The binder covers a largely helical surface near the N-terminus of a bacterial acyltransferase. Aliphatic and aromatic side chains form a hydrophobic strip there, bordered by charged residues and by tyrosine hydroxyls available for hydrogen bonding.

The target sequence is: METLPKRIQKFVALYYPDARIRKIALKYNHVIMGEGSYSNPGVVASAASAAPVIIGKNVSIAPNVCFITQSEPNNSHILKNNKYVSKYLIKKNSIVVEDDAWIGANVTILPGIHIGKGAIVGAGAVVITDVEEFSVYAGIPAKKIRTIK

The starting binder, a 66-residue miniprotein, is: MREEILIEIIKLFFKIILETVEEEVKKEGKGKSKEEIKQRREELLIELIADAIPHIGEILRFLESQ

Co-folded model of the target and the binder:
Amino acid sequence: METLPKRIQKFVALYYPDARIRKIALKYNHVIMGEGSYSNPGVVASAASAAPVIIGKNVSIAPNVCFITQSEPNNSHILKNNKYVSKYLIKKNSIVVEDDAWIGANVTILPGIHIGKGAIVGAGAVVITDVEEFSVYAGIPAKKIRTIK
Amino acid sequence: MREEILIEIIKLFFKIILETVEEEVKKEGKGKSKEEIKQRREELLIELIADAIPHIGEILRFLESQ
Repeated sequence: METLPKRIQKFVALYYPDARIRKIALKYNHVIMGEGSYSNPGVVASAASAAPVIIGKNVSIAPNVCFITQSEPNNSHILKNNKYVSKYLIKKNSIVVEDDAWIGANVTILPGIHIGKGAIVGAGAVVITDVEEFSVYAGIPAKKIRTIK
Repeated sequence: MREEILIEIIKLFFKIILETVEEEVKKEGKGKSKEEIKQRREELLIELIADAIPHIGEILRFLESQ
């Protein structure tokens, strides 16, 4: 059960109109954004202090972007104790978004992903591999569409 | 109770506001005098507190609906 301060922080991070205020609230949810980076509302993180989301400078984050640095099937009697699931499917690893990246609306980013400087991720994408700098990725799963330069 | 929840909302939200002010002043304060930075900090604090007041009730209603 979440504590009252954590519930308040999640509300502010999700819904508060001022992006400057949302940025500080997101920090308490382990999404750390550098100077000049701001997000639209609806950003969700399944993250922890041991596996944070680290976002560089001047990054643009569109509405409803989802960062997943850790996830596991806590309620499953079968999957929780399965050796294959624990070895290969349960992941806990930070996400890094480099300077000047542009992440489109409704993008999902999986554990351990690195998004390169100046990269663009198209709306609705599911990012399961690293995104090269100065490139456009899109789709489910996200794939390189082009190099910007 | 309801009063205790409201007090926690106020405490935490103003903590967030104070941190926001410090981050924005640090960004804006490059090359400015100590007096200019002090004045900007005060202006921003007043602005963000004033903007927050209508939302305190909204947060309370959200938490009560959960």

The binder's first helix runs from target Leu4 and Ile8, past Ile21 and Ile24, to Tyr38. Its second helix meets target Phe11, Tyr16 and Pro17. Mutations are always in the binder, and each mutant is made from and compared with the reference, the best design so far. All structures, and the effects inferred from them, are computed rather than measured.

Applied to the starting binder, Ile16→Leu/Glu23→Asn/His55→Trp is predicted to benefit binding. Leu16 keeps target Ile24 and trades Ile21 for Val12 and Tyr28. On the second helix, Trp55 retains histidine's contacts with target Tyr16 and Pro17 and also reaches Phe11, while binder Asn23 remains peripheral. Better hydrophobic coverage is a plausible cause, though no single mutation can be credited. This mutant becomes the reference.

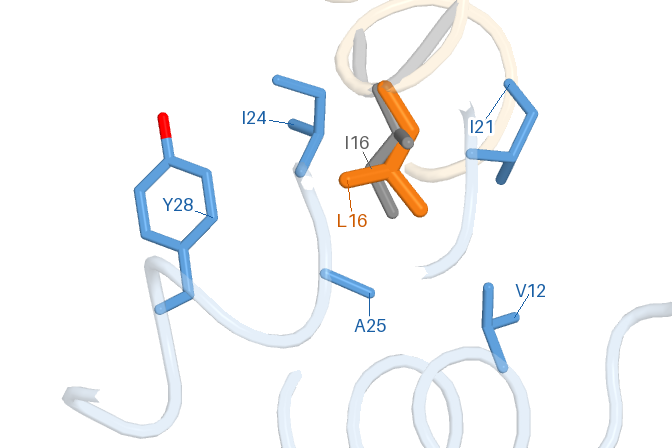
Ile16→Leu beside target Val12, Ile21, Ile24 and Tyr28, with the old side chain gray, the new one orange and target residues blue. The close-ups each come from a single predicted structure, whose polar contacts are dashed; a bond that most other predictions lack is treated as absent in the text.

For this binder, Ile9→Val/Ile17→Gln/Arg40→Glu is expected to hinder binding severely. No reliable complex emerges. Glu40 should relieve a repulsion from target Arg20, but Val9 shortens a side chain touching target Ile8, and Gln17 puts a polar amide near target Ile21.

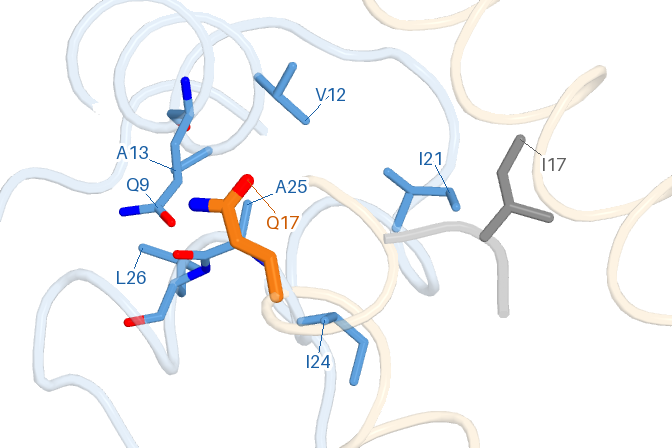
Ile17→Gln, overlaid on the earlier pose, near target Val12, Ile21 and Ile24.

Ile9→Phe/Ile17→Leu/Leu44→Gln seems to leave predicted affinity far lower. Again the binder's placement is uncertain. Phe9 may crowd target Ile8, but the other two positions, which only graze target Ile21 and Arg20, could matter through the binder's own packing.

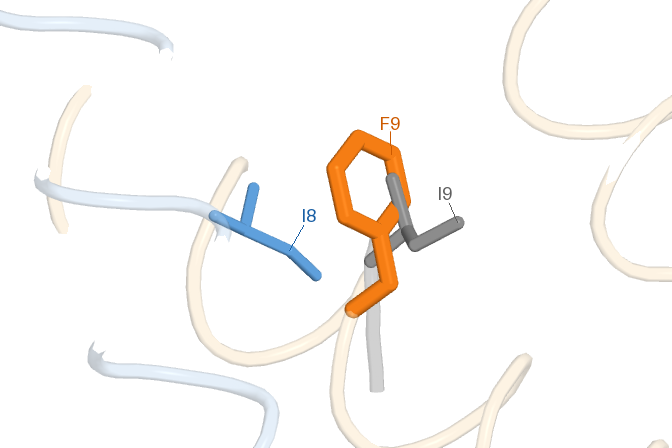
Ile9→Phe, overlaid on the earlier pose, beside target Ile8.

In terms of modelled binding, Phe13→Trp makes the binder far inferior to the reference. Phe13 rests against target Val12 and Tyr16, and this one mutation leaves no dependable pose. The site probably lacks room for an indole.

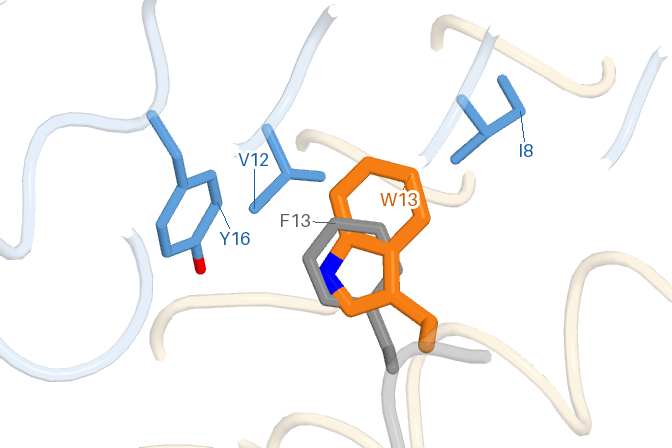
Phe13→Trp among target Ile8, Val12 and Tyr16.

The Leu12→Ile/Phe13→His/Glu47→Phe mutant, built from the same reference, is predicted to be the weaker binder. Ile12 adds a contact with target Pro5. His13 hydrogen-bonds to target Tyr16 but lets go of Val12, and Phe47 forfeits the salt bridge to target Arg20. The binder's hydrogen bonds to target Tyr38 also vanish, so the loss has several possible sources.

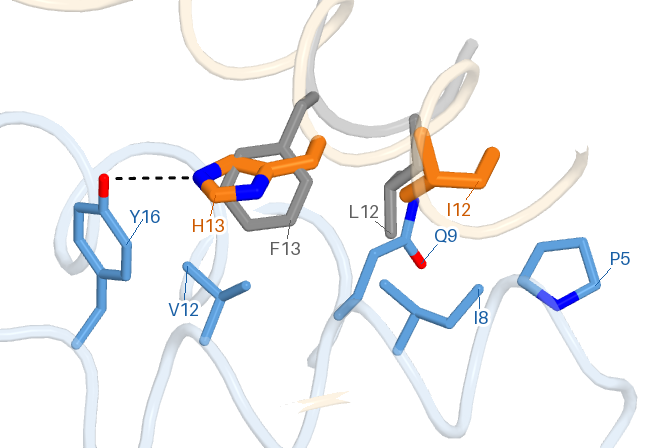
Leu12→Ile and Phe13→His with target Pro5, Ile8, Gln9, Val12 and Tyr16.

If Leu12→Phe is tested, the prediction is that it comes out behind the reference. The ring touches target Ile8 and Gln9 just as leucine does, while binder Ile59 loses Ile8 and some packing is gained elsewhere. The contacts offer no clear explanation, but extra bulk here appears unhelpful.

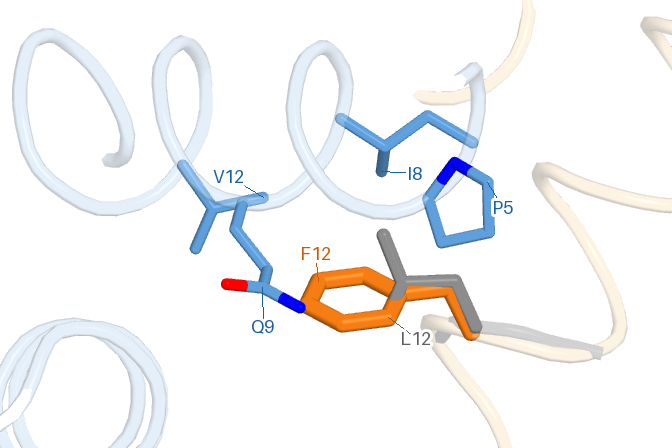
Leu12→Phe near target Pro5, Ile8, Gln9 and Val12.

Applied to the reference, Thr20→Ala is computed to be beneficial. Threonine packs against target Arg20 and Ile21, whereas alanine only brushes them. Meanwhile binder Leu12 regains target Pro5 and binder Leu16 reaches target Ile21. A smaller side chain, which also favors helix, may let the whole first helix settle better. Ala20 is carried forward.

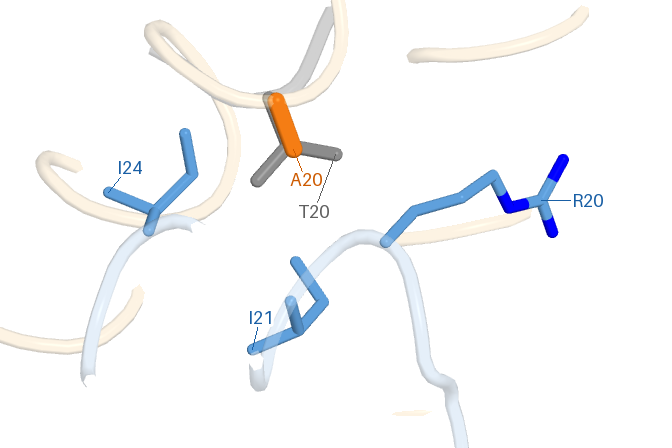
Thr20→Ala facing target Arg20, Ile21 and Ile24.

For this binder, Leu12→Gln/Glu19→Phe/Lys27→Trp greatly hinders predicted binding. The pose shifts: Gln12 moves to target Tyr16 and Pro17, Phe19 moves to target Phe11 and Tyr15, and Trp27 finds no stable partner. Gone are Glu19's salt bridge to target Lys27 and the hydrogen bonds to target Tyr28 and Tyr38. Such directional interactions may help hold the helix in register.

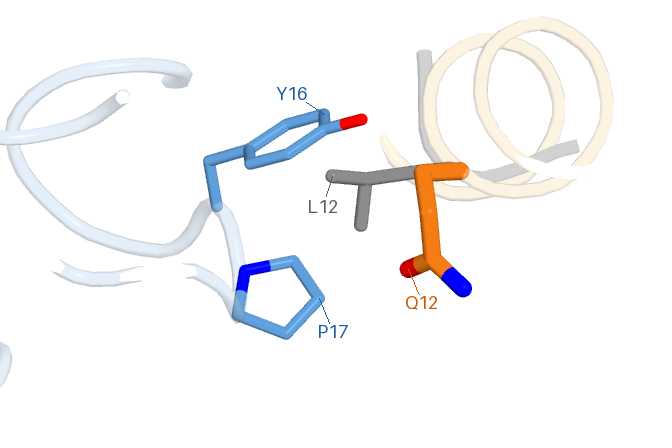
Leu12→Gln near target Tyr16 and Pro17, with the old binder superposed on the new pose.

It would seem that Glu24→Met leaves modelled affinity much lower. Methionine still lies against target Arg20 but loses the packing and hydrogen bond to Tyr38. Binder Lys27 also loses its bond to that tyrosine, and binder Lys30 its salt bridge to target Glu35. The carboxylate apparently organizes a polar network that a hydrophobic chain cannot sustain.

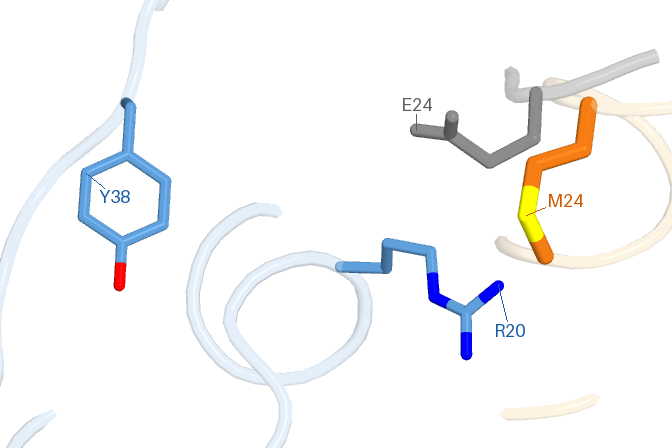
Glu24→Met with target Arg20 and Tyr38.

Leu16→Tyr/Lys26→Arg/Ala52→Gln presumably makes the binder inferior to the reference in predicted binding. Yet the new Tyr16 adds target Val12 and Ala25 to leucine's partners, and Gln52 hydrogen-bonds to target Tyr16 and Asp18. Arg26 stays marginal. Binder Leu12 loses target Gln9 and binder Glu24 its packing on target Tyr38, so the larger side chains may unsettle the fit elsewhere.

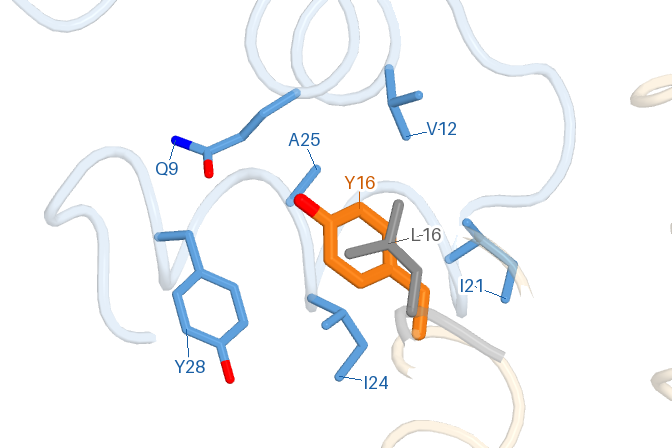
Leu16→Tyr among target Val12, Ile21, Ile24, Ala25 and Tyr28.

Built from the reference, the Ile5→Val/Ile9→Tyr/Trp55→Met mutant is expected to be by far the weaker binder. It has no well-defined docking. Met55 removes the ring spanning target Phe11, Tyr16 and Pro17, while Val5 and Tyr9 alter the side chains meeting target Leu4 and Ile8. Their effects cannot be separated.

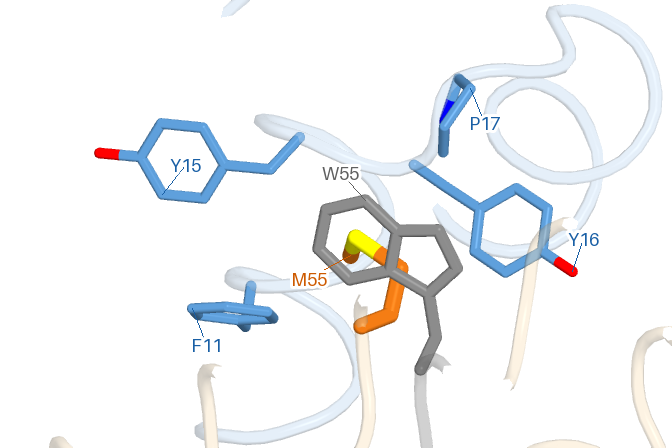
Trp55→Met beside target Phe11, Tyr15, Tyr16 and Pro17.

If tested, Glu24→Lys/Leu44→Ile/Ala52→Leu should, by prediction, finish far behind the reference. No trustworthy arrangement is found. Lys24 replaces the carboxylate bonded to target Tyr38 with a positive charge near target Arg20. Ile44 alters a fringe position, and Leu52 adds bulk where the binder's backbone bonds to target Tyr16.

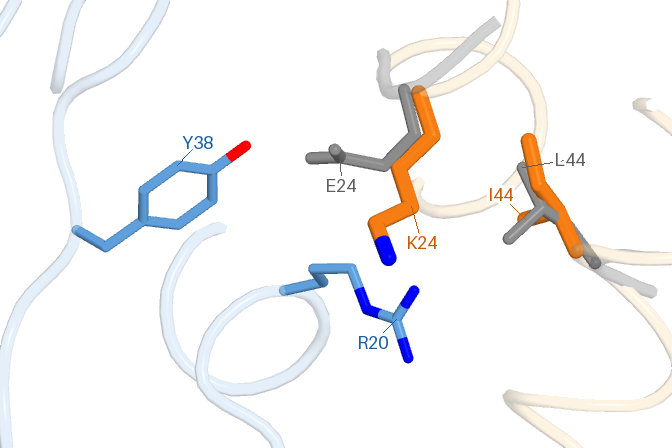
Glu24→Lys and Leu44→Ile, overlaid on the earlier pose, near target Arg20 and Tyr38.

Applied alone, Glu24→Thr is predicted to be detrimental. Threonine scarcely reaches target Arg20, and both its position and binder Lys27 lose their hydrogen bonds to target Tyr38. Polarity without glutamate's reach and charge seems insufficient.

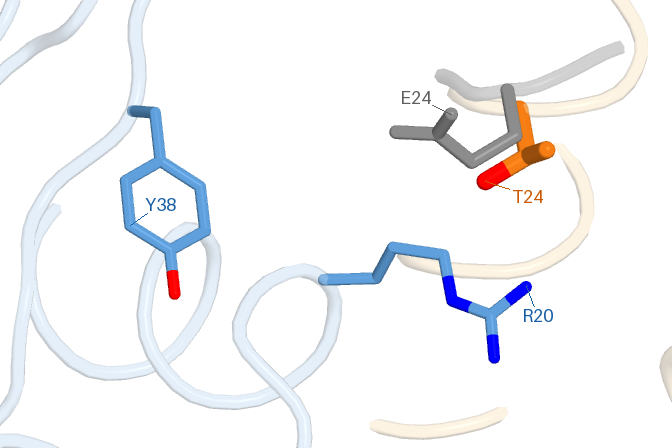
Glu24→Thr with target Arg20 and Tyr38.

For this binder, Lys27→Phe/Lys30→Arg/Leu48→Glu is computed to hinder binding badly. The complex cannot be modelled with confidence. Phe27 has no group to hydrogen-bond with target Tyr38, and Glu48 brings negative charge near target Asp18 and hydrophobic Ile21. Arg30 at least keeps the charge that pairs with target Glu35.

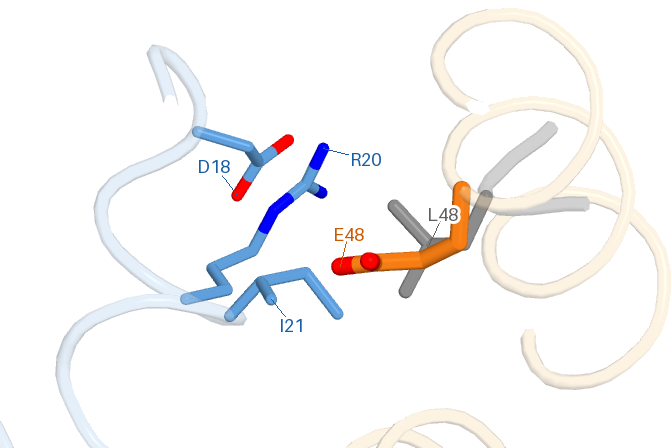
Leu48→Glu, overlaid on the earlier pose, near target Asp18, Arg20 and Ile21.

It appears that Arg2→Ser/Glu8→Gln/Glu24→Thr leaves predicted affinity lower. Binder position 2 stays clear of the target, and Gln8 packs against target Pro5, but the hydrogen bonds to target Tyr38 are again missing. The result resembles that of Thr24 alone, which could account for it.

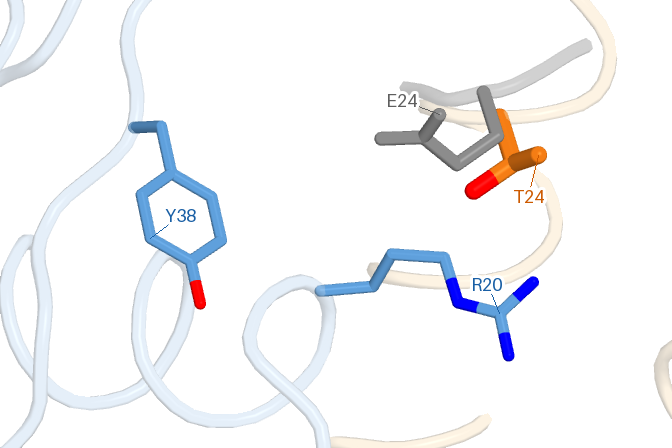
Glu24→Thr, within the triple mutant, beside target Arg20 and Tyr38.

In terms of expected binding, Glu8→Met/Leu12→Val/Glu47→Ser makes the binder superior to the reference. Met8 packs on target Leu4 and Pro5, which glutamate only skims, a sensible match to a nonpolar patch. Val12 keeps target Pro5 and Ile8 but releases Gln9, which now hydrogen-bonds to binder Lys15. Ser47 gives up the salt bridge to target Arg20 along with a repulsion from Asp18, so that bridge looks dispensable. The three mutations enter the reference together, their individual shares unknown.

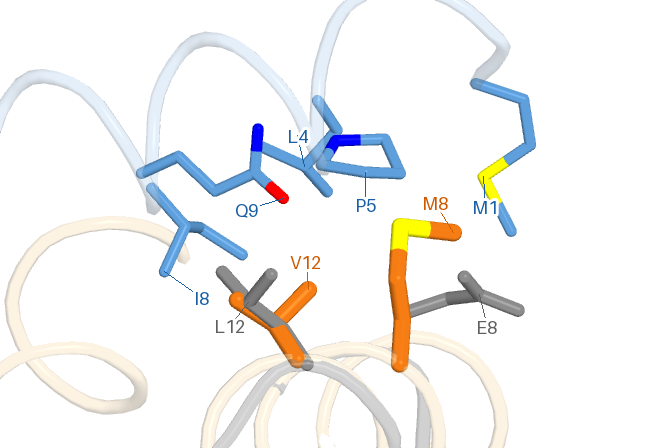
Leu12→Val and Glu8→Met with target Leu4, Pro5, Ile8 and Gln9.

The Ile9→Val/Leu16→Ala/Leu48→Met mutant, built from this new reference, is the weaker binder in prediction. Val9 packs on target Ile8 and Met48 on target Arg20. Ala16, however, keeps only target Ile24, abandoning Val12, Ile21, Ala25 and Tyr28, and binder Lys15 loses its partners too. An underfilled hydrophobic site is the likeliest cause.

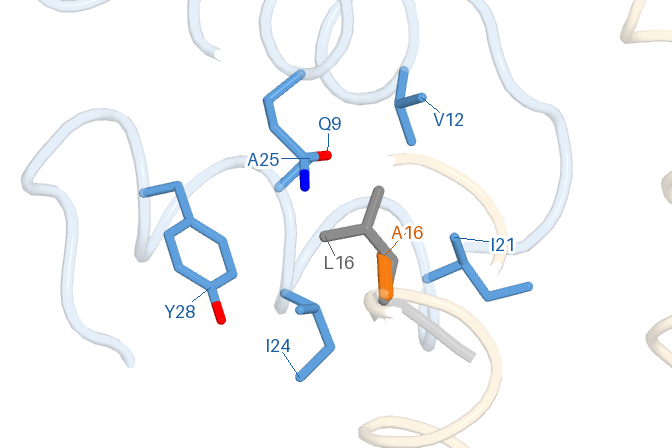
Leu16→Ala among target Val12, Ile21, Ile24, Ala25 and Tyr28.

If Lys15→Arg is tested, it is predicted to come out about level with the reference. Arginine preserves the packing on target Tyr28 but not the hydrogen bond to target Gln9, which suggests that this bond contributes little. Lys15 stays.

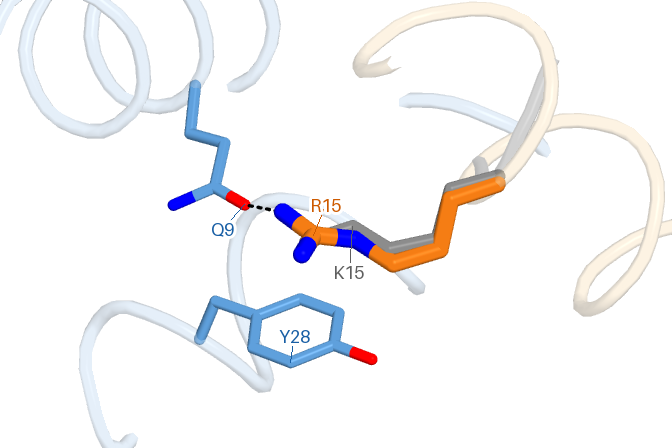
Lys15→Arg with target Gln9 and Tyr28.

Applied to the reference, Leu16→Asp/Ile17→Val/Ala20→Ser is predicted to be strongly detrimental. The binder finds no convincing position. Asp16 would bury a charge among nonpolar target side chains, probably the main cost, although Val17 and Ser20 also alter contacts with target Ile21 and Arg20.

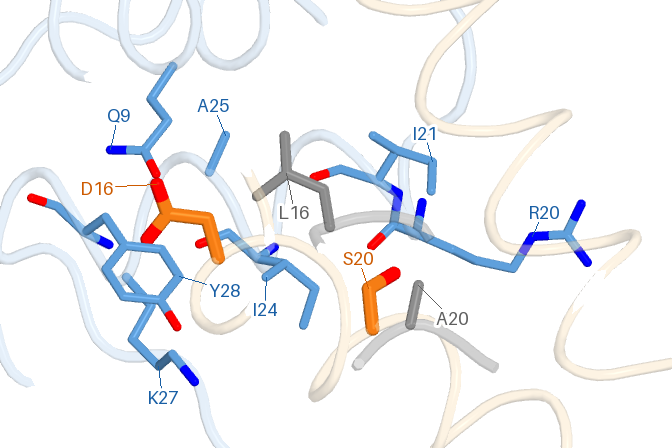
Leu16→Asp and Ala20→Ser, overlaid on the earlier pose, near target Arg20, Ile21, Ile24 and Tyr28.

The best design overall carries Glu8→Met/Leu12→Val/Ile16→Leu/Thr20→Ala/Glu23→Asn/Glu47→Ser/His55→Trp. Its interface is modelled with confidence, and it is predicted to bind far better than the starting binder.

Its sequence is: MREEILIMIIKVFFKLILEAVENEVKKEGKGKSKEEIKQRREELLISLIADAIPWIGEILRFLESQ

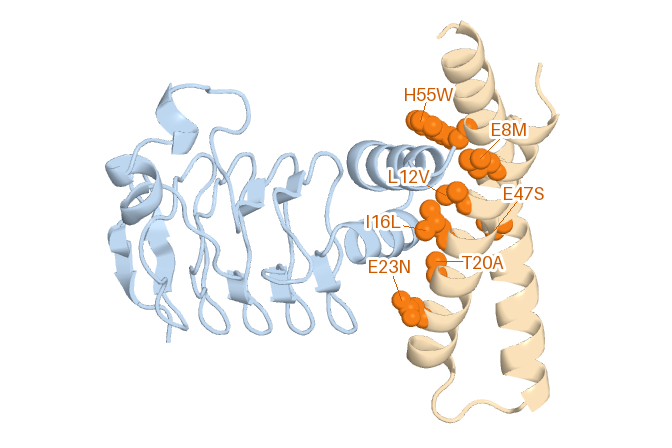
The final complex, with the target pale blue, the binder pale orange and side chains that differ from the start as orange spheres.

For this target, the predictions favor a closely fitted hydrophobic face with a polar network at one end. Single mutations give the firmest guidance: the binder does best with phenylalanine at 13 against target Val12 and Tyr16, a small alanine at 20 beside target Arg20, and glutamate at 24 bonded to target Tyr38. Combined mutations point to leucine at 16 between target Val12, Ile21, Ile24 and Tyr28, methionine at 8 and valine at 12 over target Leu4, Pro5 and Ile8, and tryptophan at 55 across target Phe11, Tyr16 and Pro17. Binder Glu19 and Lys27, bonded to target Tyr28 and Tyr38, appear worth keeping, while position 15 accepts lysine or arginine.

The predictions disfavor larger rings at binder positions 12 and 13, replacing the carboxylate at 24 and, less certainly, aromatic residues at 9 or a tiny, bulky or charged residue at 16. Additional contacts appear to help only when the rest of the interface stays well seated.